The target is YtxJ, a redox-active protein of the bacillithiol system from Bacillales; the sequence shown may be only one of its domains. The binder is an antibody Fv, a heavy and a light variable domain. Residues are numbered sequentially along each chain as shown.

Target sequence: MEAVNQLSTVEEWNAVHKLSEQKPVFVFKHSTRCPVSADAYDQYMSYLNKEPNAGVEYCLVLVVESRPVSNAIAETLSVKHESPQAILIKNGEAVWHTSHWRITKESLKENVK

Starting design: VH: QVQLQQSGPGLVKPSGTLSLTCAVSGASITPGQLLSWVRQSPGRGLEWIGGITYRGNTYYSPSLKSRVTMSVDQPKNQFSLHLTSVTAADTAVYYCARYGYSSDYWGQGTLVTVSS VL: DIQLTQSPSSLSVSVGDRVTITCRASQALGNYPAWYQQKPGKAPKLLLYAIDKLASGVPSRFSGSGSGTDFTLTISSLQPEDFATYYCQHDSAPIFFGGGTKVEIK

This is the structural model for those sequences.
């Protein structure tokens, strides 16, 4: 299983945002209080367990527990907050994102490169 | 092969409830799918009514939200639509569909007439 | 709500013609548009997803392009079986369809 970098502080977010200038950064926004998010989380974990892209930095944000981080991501990337939400970042910009039932092993495999 | 088979009455009285069921064969209803209803009236385009996930989470068209209810029956591999307080404006061909990432499957369509 | 405007609303064309259909969204979304084909009396059929990816079994004469709010479907050389109505769909929550473009024989 690919390791997941959980972002709990805005400082940690800023570090991976800058890292996106060197390698793709993928962020999954998860709500532990939402059944829709649980489905997407299971898809993300299954993807990471089977065929992740080794060149990508994989991150997780718990949007209720780390609200400031969730807000900072939306503001910095100019991407409307959704939960669950998947965002691929290259050179400081969101190059792909999706949410809800669209977060699947198949969509992650095709887009997270 | 995945197939969607629709059932339900094709005639509904005004003020009544339109009720349709879609049975999925060839595959189970699973996470990552949206089980949807779409309608099309003569001379109009496609109108998405709403969708429901495997776990029962619903998404409804804002224009129909107050009158629509959907359900999923995982053991029977079926999902259903109920549209209340119907009028002649609800006369349409109703399709069920299963949306995935790169593929979709559609039912055969059911003409539902609301007699007025 | 997101509005999808297709143009033209209809086309009168001949076999072999290059056909271009456009779809404009009222706002930009990060979700990918899809394109559907529908023949009379039949359910819609997925042609393209994620802007430019062909659904299984769809001939290569169909292609898609676009970004932001503007997307196109192109049929490079129209075949007799391609006379149909074409819909764009923006893959959002909720889902929206364009008004359709009817492609008719000239």
């Amino acid at each position: 299983m690919e390791a997941v970098n959980q972002l709990s502080t805005v400082e940690e977010w800023n570090a991976v945002h800058k890292l996106s200038e060197q390698k793709p950064v993928f962020v999954f926004k998860h709500s532990t209080r939402c059944p829709v998010s649980a489905d997407a989380y299971d898809q993300y974990m299954s993807y990471l367990n089977k065929e992740p892209n080794a060149g990508v930095e994989y991150c997780l944000v718990l949007v209720v527990e780390s609200r400031p981080v969730s807000n900072a991501i939306a503001e910095t990337l100019s991407v409307k907050h959704e939960s669950p939400q998947a965002i691929l970042i290259k050179n400081g910009e969101a190059v792909w994102h999706t949410s809800h039932w669209r977060i699947t092993k198949e969509s992650l495999k095709e887009n997270v490169k | 092969q995945v197939q969607l088979q629709q059932s339900g009455p094709g005639l509904v009285k005004p003020s009544g409830t339109l009720s349709l069921t879609c049975a999925v064969s060839g595959a189970s209803i699973t996470p990552g799918q949206l089980l949807s209803w779409v309608r099309q009236s003569p001379g109009r385009g496609l109108e998405w009514i709403g969708g429901i996930t495997y776990r029962g989470n619903t998404y409804y068209s804002p224009s129909l939200k107050s009158r629509v209810t959907m359900s999923v029956d995982q053991p029977k591999n079926q999902f259903s639509l109920h549209l209340t307080s119907v009028t002649a404006a609800d006369t349409a061909v109703y399709y069920c569909a299963r949306y995935g990432y790169s593929s979709d499957y559609w039912g055969q369509g059911t003409l539902v007439t609301v007699s007025s | 709500d997101i509005q999808l405007t297709q143009s033209p609303s209809s086309l009168s064309v001949s076999v072999g013609d290059r056909v271009t259909i456009t779809c404009r969204a009222s706002q930009a979304l990060g979700n990918y548009p899809a394109w559907y084909q529908q023949k009379p009396g039949k359910a819609p059929k997925l042609l393209l997803y994620a802007i430019d990816k062909l659904a299984s079994g769809v001939p290569s004469r169909f292609s898609g392009s676009g970004s932001g709010t503007d997307f196109t479907l192109t049929i490079s050389s129209l075949q007799p079986e391609d006379f149909a109505t074409y819909y764009c769909q923006h893959d959002s929550a909720p889902i929206f369809f364009g008004g359709g473009t009817k492609v008719e024989i000239k």

In the starting design, the antibody sits over a patch of the target built from helix residues such as V36, D39, D42 and E110, the strand around W96, and the loop H100-W101-R102. Heavy R55, in CDR-H2, forms salt bridges with target D39 and D42. Nearby, heavy N57 rests against V36, and heavy Y59 hydrogen-bonds to H100 while also contacting W101. Heavy L34 (CDR-H1) and light A93 and I95 (CDR-L3) lie against W101 too. Heavy Y101, in CDR-H3, reaches S107, E110 and N111, and light D91 forms a salt bridge with R102.

Every structure here, and every gain, loss or tie, is a computed estimate, not a laboratory measurement. Each variant is built on the parent, the design with the best predicted binding so far.

## Variant 1: heavy Y59W

For heavy Y59W, the predicted affinity flag reads down. In the parent, this CDR-H2 tyrosine hydrogen-bonds to target H100 and lies against H100 and W101. The tryptophan cannot be placed with confidence. It is larger and lacks the tyrosine's hydroxyl, so the polar link to H100 may be what suffers. The parent stays as it was.

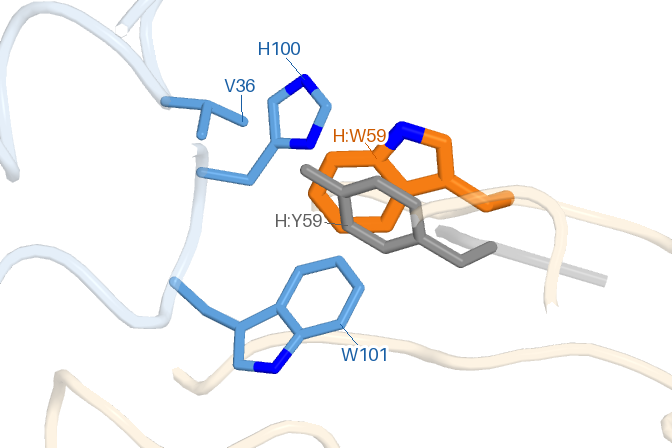
Heavy Y59W, with the old side chain in gray, the new one in orange and target residues V36, H100 and W101 in blue. Each close-up shows one of several predicted models, with close polar atoms joined by dashes; the text goes by what most predictions agree on, which may be fewer bonds.

## Variant 2: light L29N

Here light L29N is examined. Binding to the target is predicted to be enhanced by it. Leucine 29, in CDR-L1, has no lasting contact with the target; asparagine makes light contact with K80, E82 and H97. A polar side chain probably suits this charged, polar edge better than a greasy one. Elsewhere, heavy N57 gains a hydrogen bond to D39, while heavy Y59 loses its bond to H100. Light N29 is carried forward.

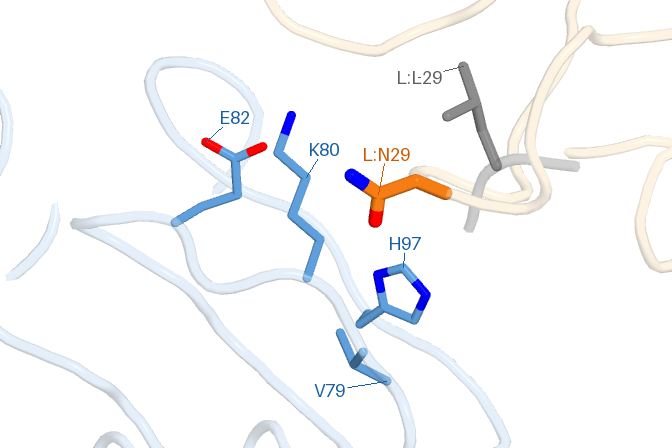
Light L29N, drawn with target residues V79, K80, E82 and H97.

## Variant 3: light S92K

The light S92K variant's engagement with the target likely fades, and by a large margin. Serine 92, in CDR-L3, is a small residue that grazes W101. The lysine in its place has no reliable modelled position. A long, charged side chain may simply be hard to accommodate where a small one sat. The parent is kept.

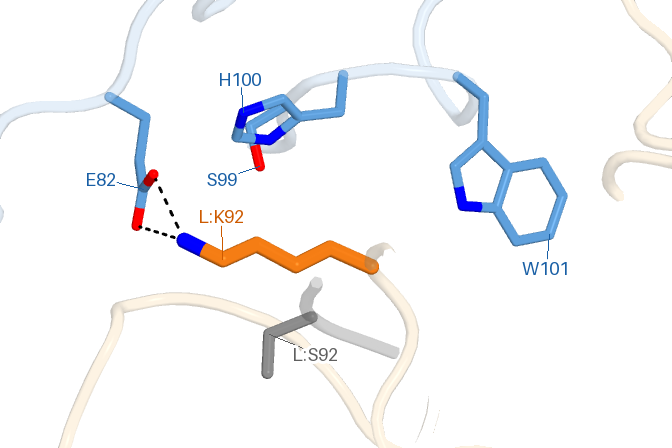
Light S92K, drawn with target residues E82, S99, H100 and W101.

## Variant 4: heavy Y59W

With heavy Y59W in place again, now on the parent carrying light N29, the binder plausibly binds the target about the same. In this parent, Y59 contacts V36, H100 and W101 but no longer hydrogen-bonds to H100. Tryptophan keeps V36 and W101 and gives up H100. Heavy T53 gains a hydrogen bond to D39, and the N57 side chain gains one to the backbone of P35. With no tyrosine hydrogen bond left to lose, the larger aromatic ring may cost less here. The substitution is not carried forward.

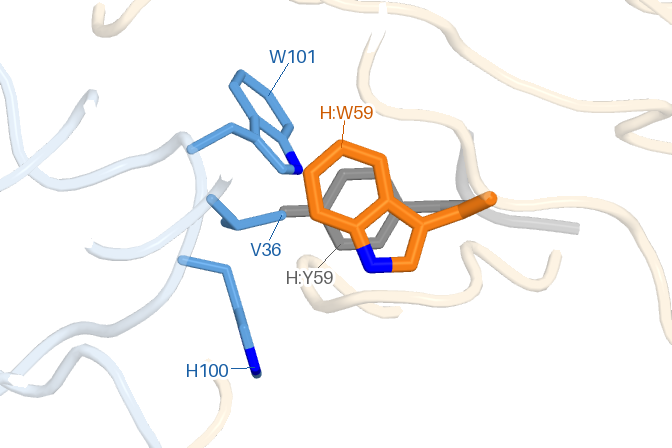
Heavy Y59W on the parent with light N29, drawn with target residues V36, H100 and W101.

## Variant 5: heavy Y99D and G100S

For heavy Y99D with heavy G100S, the predicted affinity flag reads up, and strongly. Both residues are in CDR-H3. Tyrosine 99 has no steady partner, whereas D99 forms a salt bridge with R102. Glycine 100 offers R102 a backbone hydrogen bond; S100 makes only light contact with R102 and E106. Heavy Y101 now also rests against R102, and the N57 side chain bonds to the backbone of P35. Opposite charges make the new aspartate a natural match for R102, though the pair was never separated. Both substitutions join the parent.

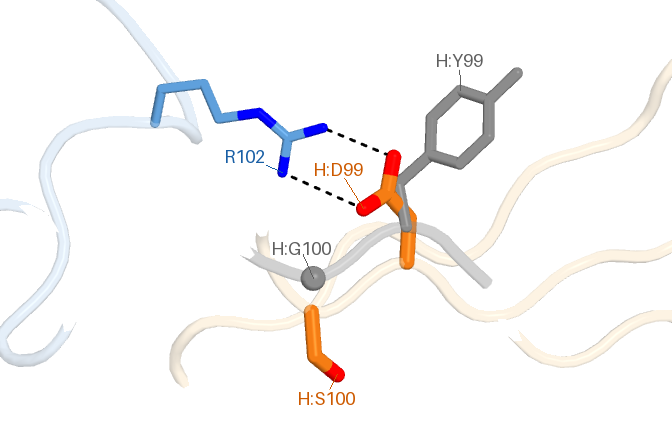
Heavy Y99D and G100S, drawn with target residue R102.

## Variant 6: heavy R55S

Here heavy R55S is examined. Binding to the target is predicted to be greatly diminished by it. Arginine 55 holds D39 and D42 through salt bridges; serine only brushes P35, V36 and D39. Heavy N57 also loses its hydrogen bonds to D39 and P35. New contacts appear, including a salt bridge from light K53 to E110, but they do not seem to compensate. The likely reason is the loss of positive charge opposite two acids. R55 remains in the parent.

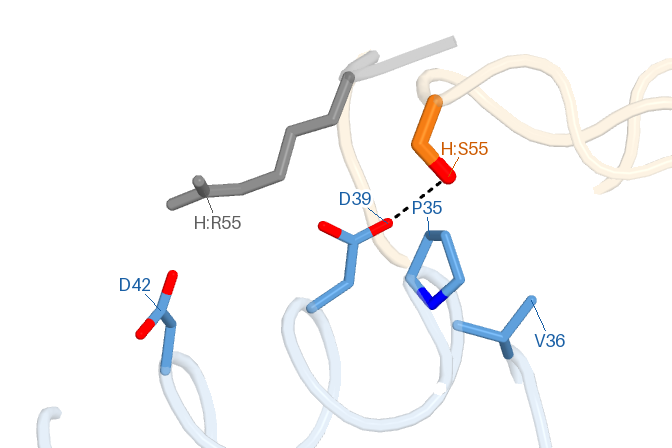
Heavy R55S, drawn with target residues P35, V36, D39 and D42.

## Variant 7: heavy G32L with light Y49G, D91E and S92F

The engagement of the variant carrying heavy G32L and light Y49G, D91E and S92F likely fades, again by a large margin. In the parent, heavy G32 (CDR-H1) lightly touches Q43 and T104, light Y49 (framework) hydrogen-bonds to E110, D91 forms a salt bridge with R102, and S92 hydrogen-bonds to S99. None of the four replacements has a reliable modelled position, so the contacts cannot show which one does the harm. The parent is unchanged.

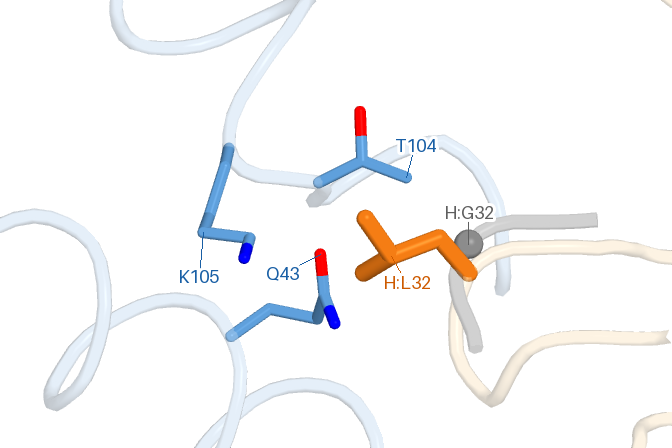
Heavy G32L, with the variant laid onto the earlier design's pose and target residues Q43, T104 and K105 drawn.

## Variant 8: heavy N57T with light N31F, P33I and P94G

With heavy N57T and light N31F, P33I and P94G in place, the binder plausibly binds the target better. Heavy T57 keeps contact with V36 but gives up N57's hydrogen bonds to D39 and the backbone of P35. In CDR-L1, N31 has no steady partner, while F31 lies against V95, W96 and H97; I33 touches nothing steadily. In CDR-L3, G94 grazes W101. The broad new aromatic contact at F31 is a plausible source of the gain, but the four were not tested apart. All four are carried forward.

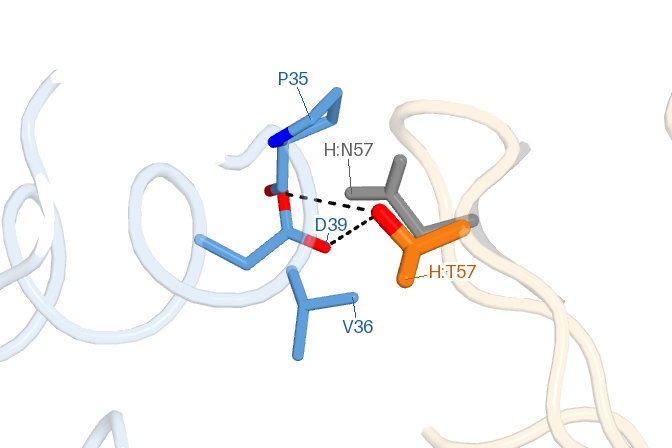
Heavy N57T, drawn with target residues P35, V36 and D39.

## Variant 9: heavy G32S, S100T and S102N with light F31Y

For heavy G32S, S100T and S102N with light F31Y, the predicted affinity flag reads down. Tyrosine 31 keeps all of phenylalanine's contacts with V95, W96 and H97. Heavy T100 gains a backbone hydrogen bond to R102, and S32 makes only light contacts. On the debit side, S102 loses its hydrogen bond to E106 when it becomes asparagine, and heavy R55 loses its salt bridge with D42. Those lost polar links may explain the decline, but no single substitution can be blamed. The parent stands.

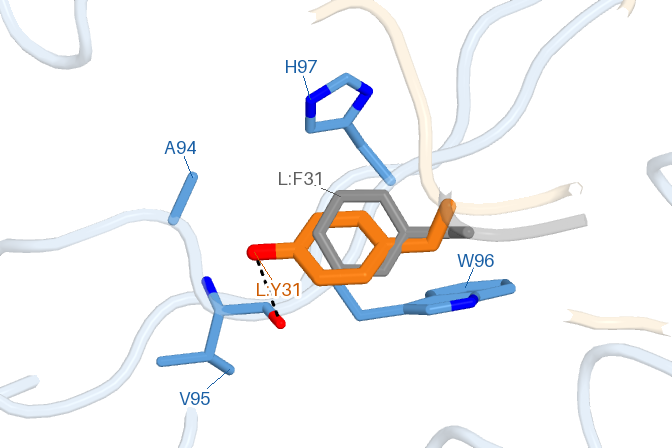
Light F31Y, drawn with target residues A94, V95, W96 and H97.

## Variant 10: light G94W

Here light G94W is examined. Binding to the target is predicted to be essentially unaffected by it. Glycine 94 grazes W101; tryptophan finds no steady partner, and the whole modelled pose shifts. Heavy Y101 gains contacts with W96 and R102, while R55 loses D42, Y59 loses V36 and D99 loses its salt bridge with R102. The gains and losses may roughly cancel. G94 stays in the parent.

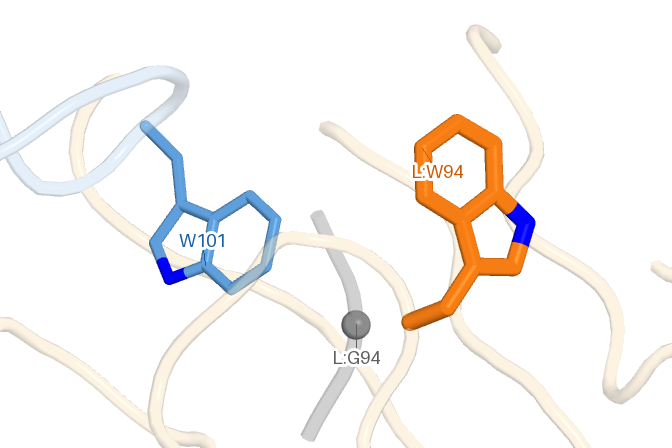
Light G94W, drawn with target residue W101.

## Variant 11: heavy R55K and light Y49I

The engagement of the heavy R55K, light Y49I variant likely fades, and heavily. Lysine 55 keeps a salt bridge with D39 but loses the one with D42. Light I49 no longer touches E110, which Y49 only grazed. Heavy D99 also loses R102, and Y101 loses its hydrogen bond to E110. Lysine preserves the charge, yet seems to replace arginine's contacts only in part; the change at light 49 may contribute. Neither substitution is kept.

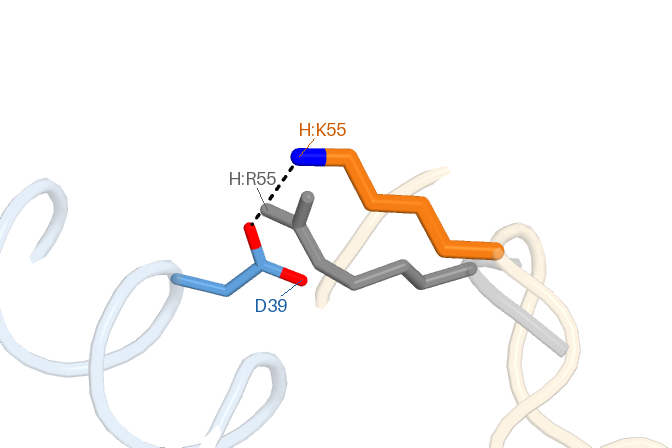
Heavy R55K, with the old binder laid onto the new pose and target residue D39 drawn.

## Variant 12: heavy G32N with light Y32F, Y49V and D91N

With heavy G32N and light Y32F, Y49V and D91N in place, the binder plausibly binds the target much worse. Heavy N32 actually gains contacts, lying against D39 and hydrogen-bonding through its side chain to the backbone of I103. Light F32 moves from R102 to H97, and V49 touches nothing steadily. Light N91 still hydrogen-bonds to R102, but the salt bridge is gone. Losing that negative charge probably matters, although three other changes accompany it. The parent is retained.

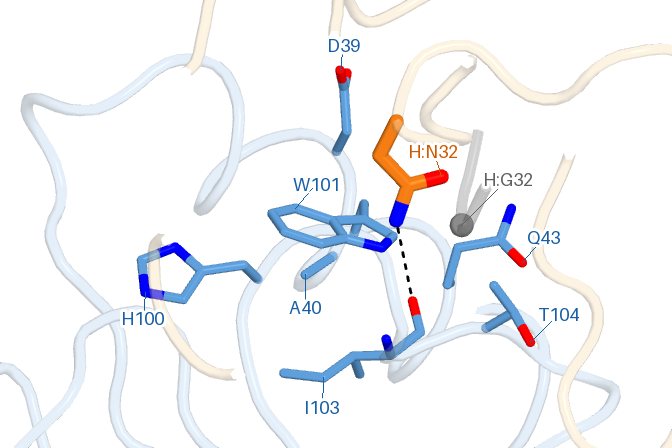
Heavy G32N, with the old binder laid onto the new pose and target residues D39, A40, Q43, H100, W101, I103 and T104 drawn.

## Variant 13: light G30L

For light G30L, the predicted affinity flag reads up. Neither glycine nor leucine at this CDR-L1 position has a steady contact with the target, and heavy R55 even loses its salt bridge with D42. The contacts therefore do not explain the gain. Light L30 is carried forward.

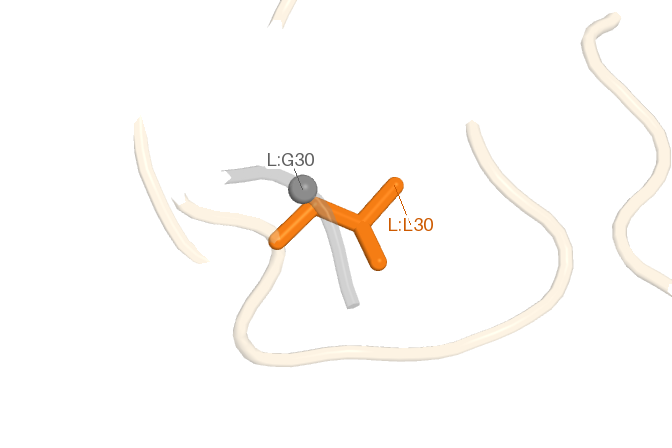
Light G30L, with no target residue close enough to be drawn.

## Variant 14: heavy L34Y, R55L and T57V with light K53N

Here heavy L34Y, R55L and T57V are examined together with light K53N. Binding to the target is predicted to be greatly diminished by them. The parent's L34 lies against W101, R55 forms a salt bridge with D39, T57 rests against V36, and light K53 (CDR-L2) rests against E110. None of the replacements can be placed confidently. Removing the positive charge at 55 is a likely contributor, but the effects cannot be separated. The parent remains.

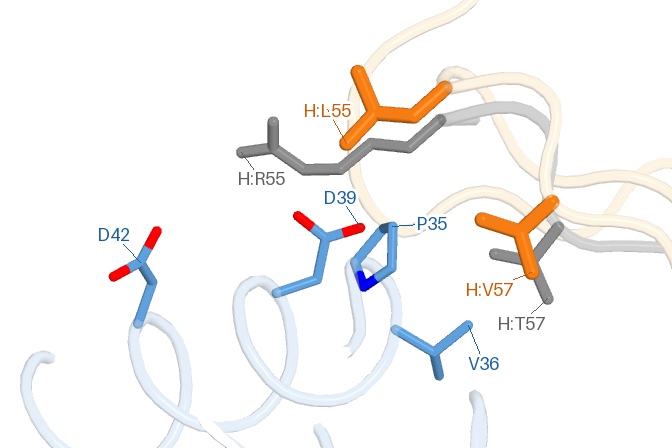
Heavy R55L and T57V, with the variant laid onto the earlier design's pose and target residues P35, V36, D39 and D42 drawn.

## Variant 15: heavy L34F and light D91E

The engagement of the heavy L34F, light D91E variant likely fades. Yet F34 still lies against W101, and E91 keeps the salt bridge with R102 while adding a hydrogen bond to W101. Heavy R55 even regains D42; the only listed loss is heavy P31's contact with D39. These contacts do not account for the decline. Neither substitution is carried forward.

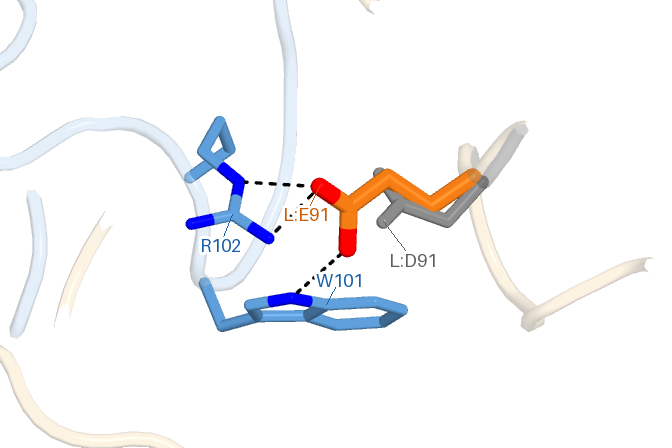
Light D91E, drawn with target residues W101 and R102.

## Variant 16: heavy G32W and L34W

With heavy G32W and L34W in place, the binder plausibly binds the target much worse. In the parent, G32 lightly touches W101 and T104, and L34 lies against W101. Neither tryptophan has a reliable modelled position. Two very large side chains close together in CDR-H1 may be too bulky for this site. The parent is kept.

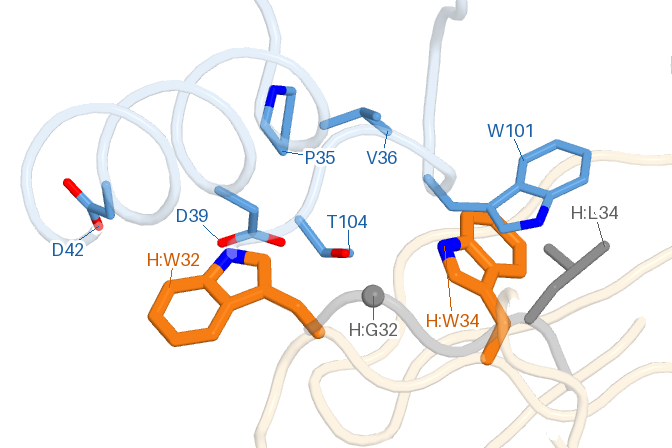
Heavy G32W and L34W, with the variant laid onto the earlier design's pose and target residues P35, V36, D39, D42, W101 and T104 drawn.

## Variant 17: heavy Y101H and light S92N

For heavy Y101H with light S92N, the predicted affinity flag reads down, and strongly. Histidine 101 keeps contact with E106, S107 and E110 and its hydrogen bond to E110, but loses the one to N111. Light N92 leaves S99, H100 and W101 for a light touch on E82, and light A93 loses H100. The smaller ring at 101 may hold the helix less well, but the two changes are not separated. The parent stays.

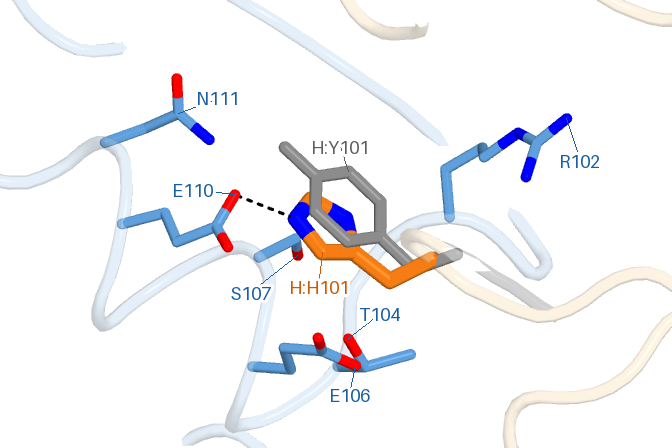
Heavy Y101H, drawn with target residues R102, T104, E106, S107, E110 and N111.

## The final design

The best predicted design is therefore the parent set by light G30L. It carries heavy N57T, Y99D and G100S and light L29N, G30L, N31F, P33I and P94G, and its predicted binding is far better than the starting design's.

Final design: VH: QVQLQQSGPGLVKPSGTLSLTCAVSGASITPGQLLSWVRQSPGRGLEWIGGITYRGTTYYSPSLKSRVTMSVDQPKNQFSLHLTSVTAADTAVYYCARDSYSSDYWGQGTLVTVSS VL: DIQLTQSPSSLSVSVGDRVTITCRASQANLFYIAWYQQKPGKAPKLLLYAIDKLASGVPSRFSGSGSGTDFTLTISSLQPEDFATYYCQHDSAGIFFGGGTKVEIK

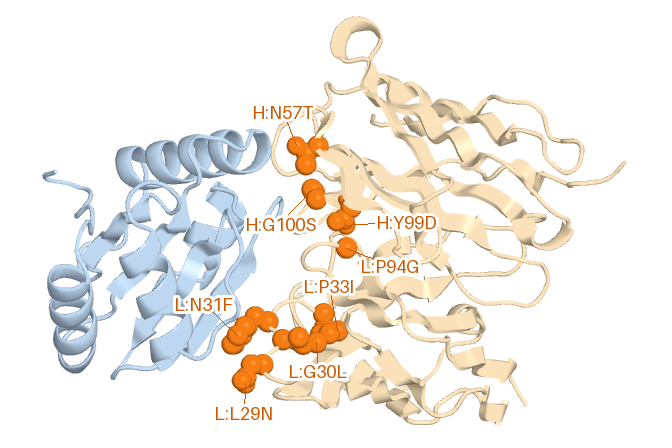
The whole final complex, with the target in pale blue, the binder in pale orange and the side chains that differ from the start as orange spheres.

## What this target wants from a binder

The predictions favor a binder that answers the target's charges. Heavy 55 wants arginine facing D39: serine alone is predicted to be far worse, and lysine and leucine also fare badly, though in combinations. The additional bridge to D42 comes and goes, and the final design lacks it. R102 wants acids around it. Heavy D99 arrives with a large predicted gain, shared with S100, and light D91 is best left alone, since every combination that changes it is predicted to do worse.

The aromatic and greasy parts of the patch want matching surfaces. Light F31 suits V95, W96 and H97, and tyrosine there keeps the same contacts. Heavy L34 suits W101; larger aromatic replacements appear only in losing combinations. Heavy Y59 is a sound choice beside H100 and W101, with tryptophan ranging from neutral to worse. Heavy Y101 serves the helix around E110, and the one variant that changes it is predicted to be far worse.

Avoid bulk or charge at light 92, where lysine alone is predicted to be very costly, and be cautious about replacing heavy G32, which never changes without a predicted loss, though always in company. Finally, light G30L is a reminder that a predicted gain can come without any visible new contact.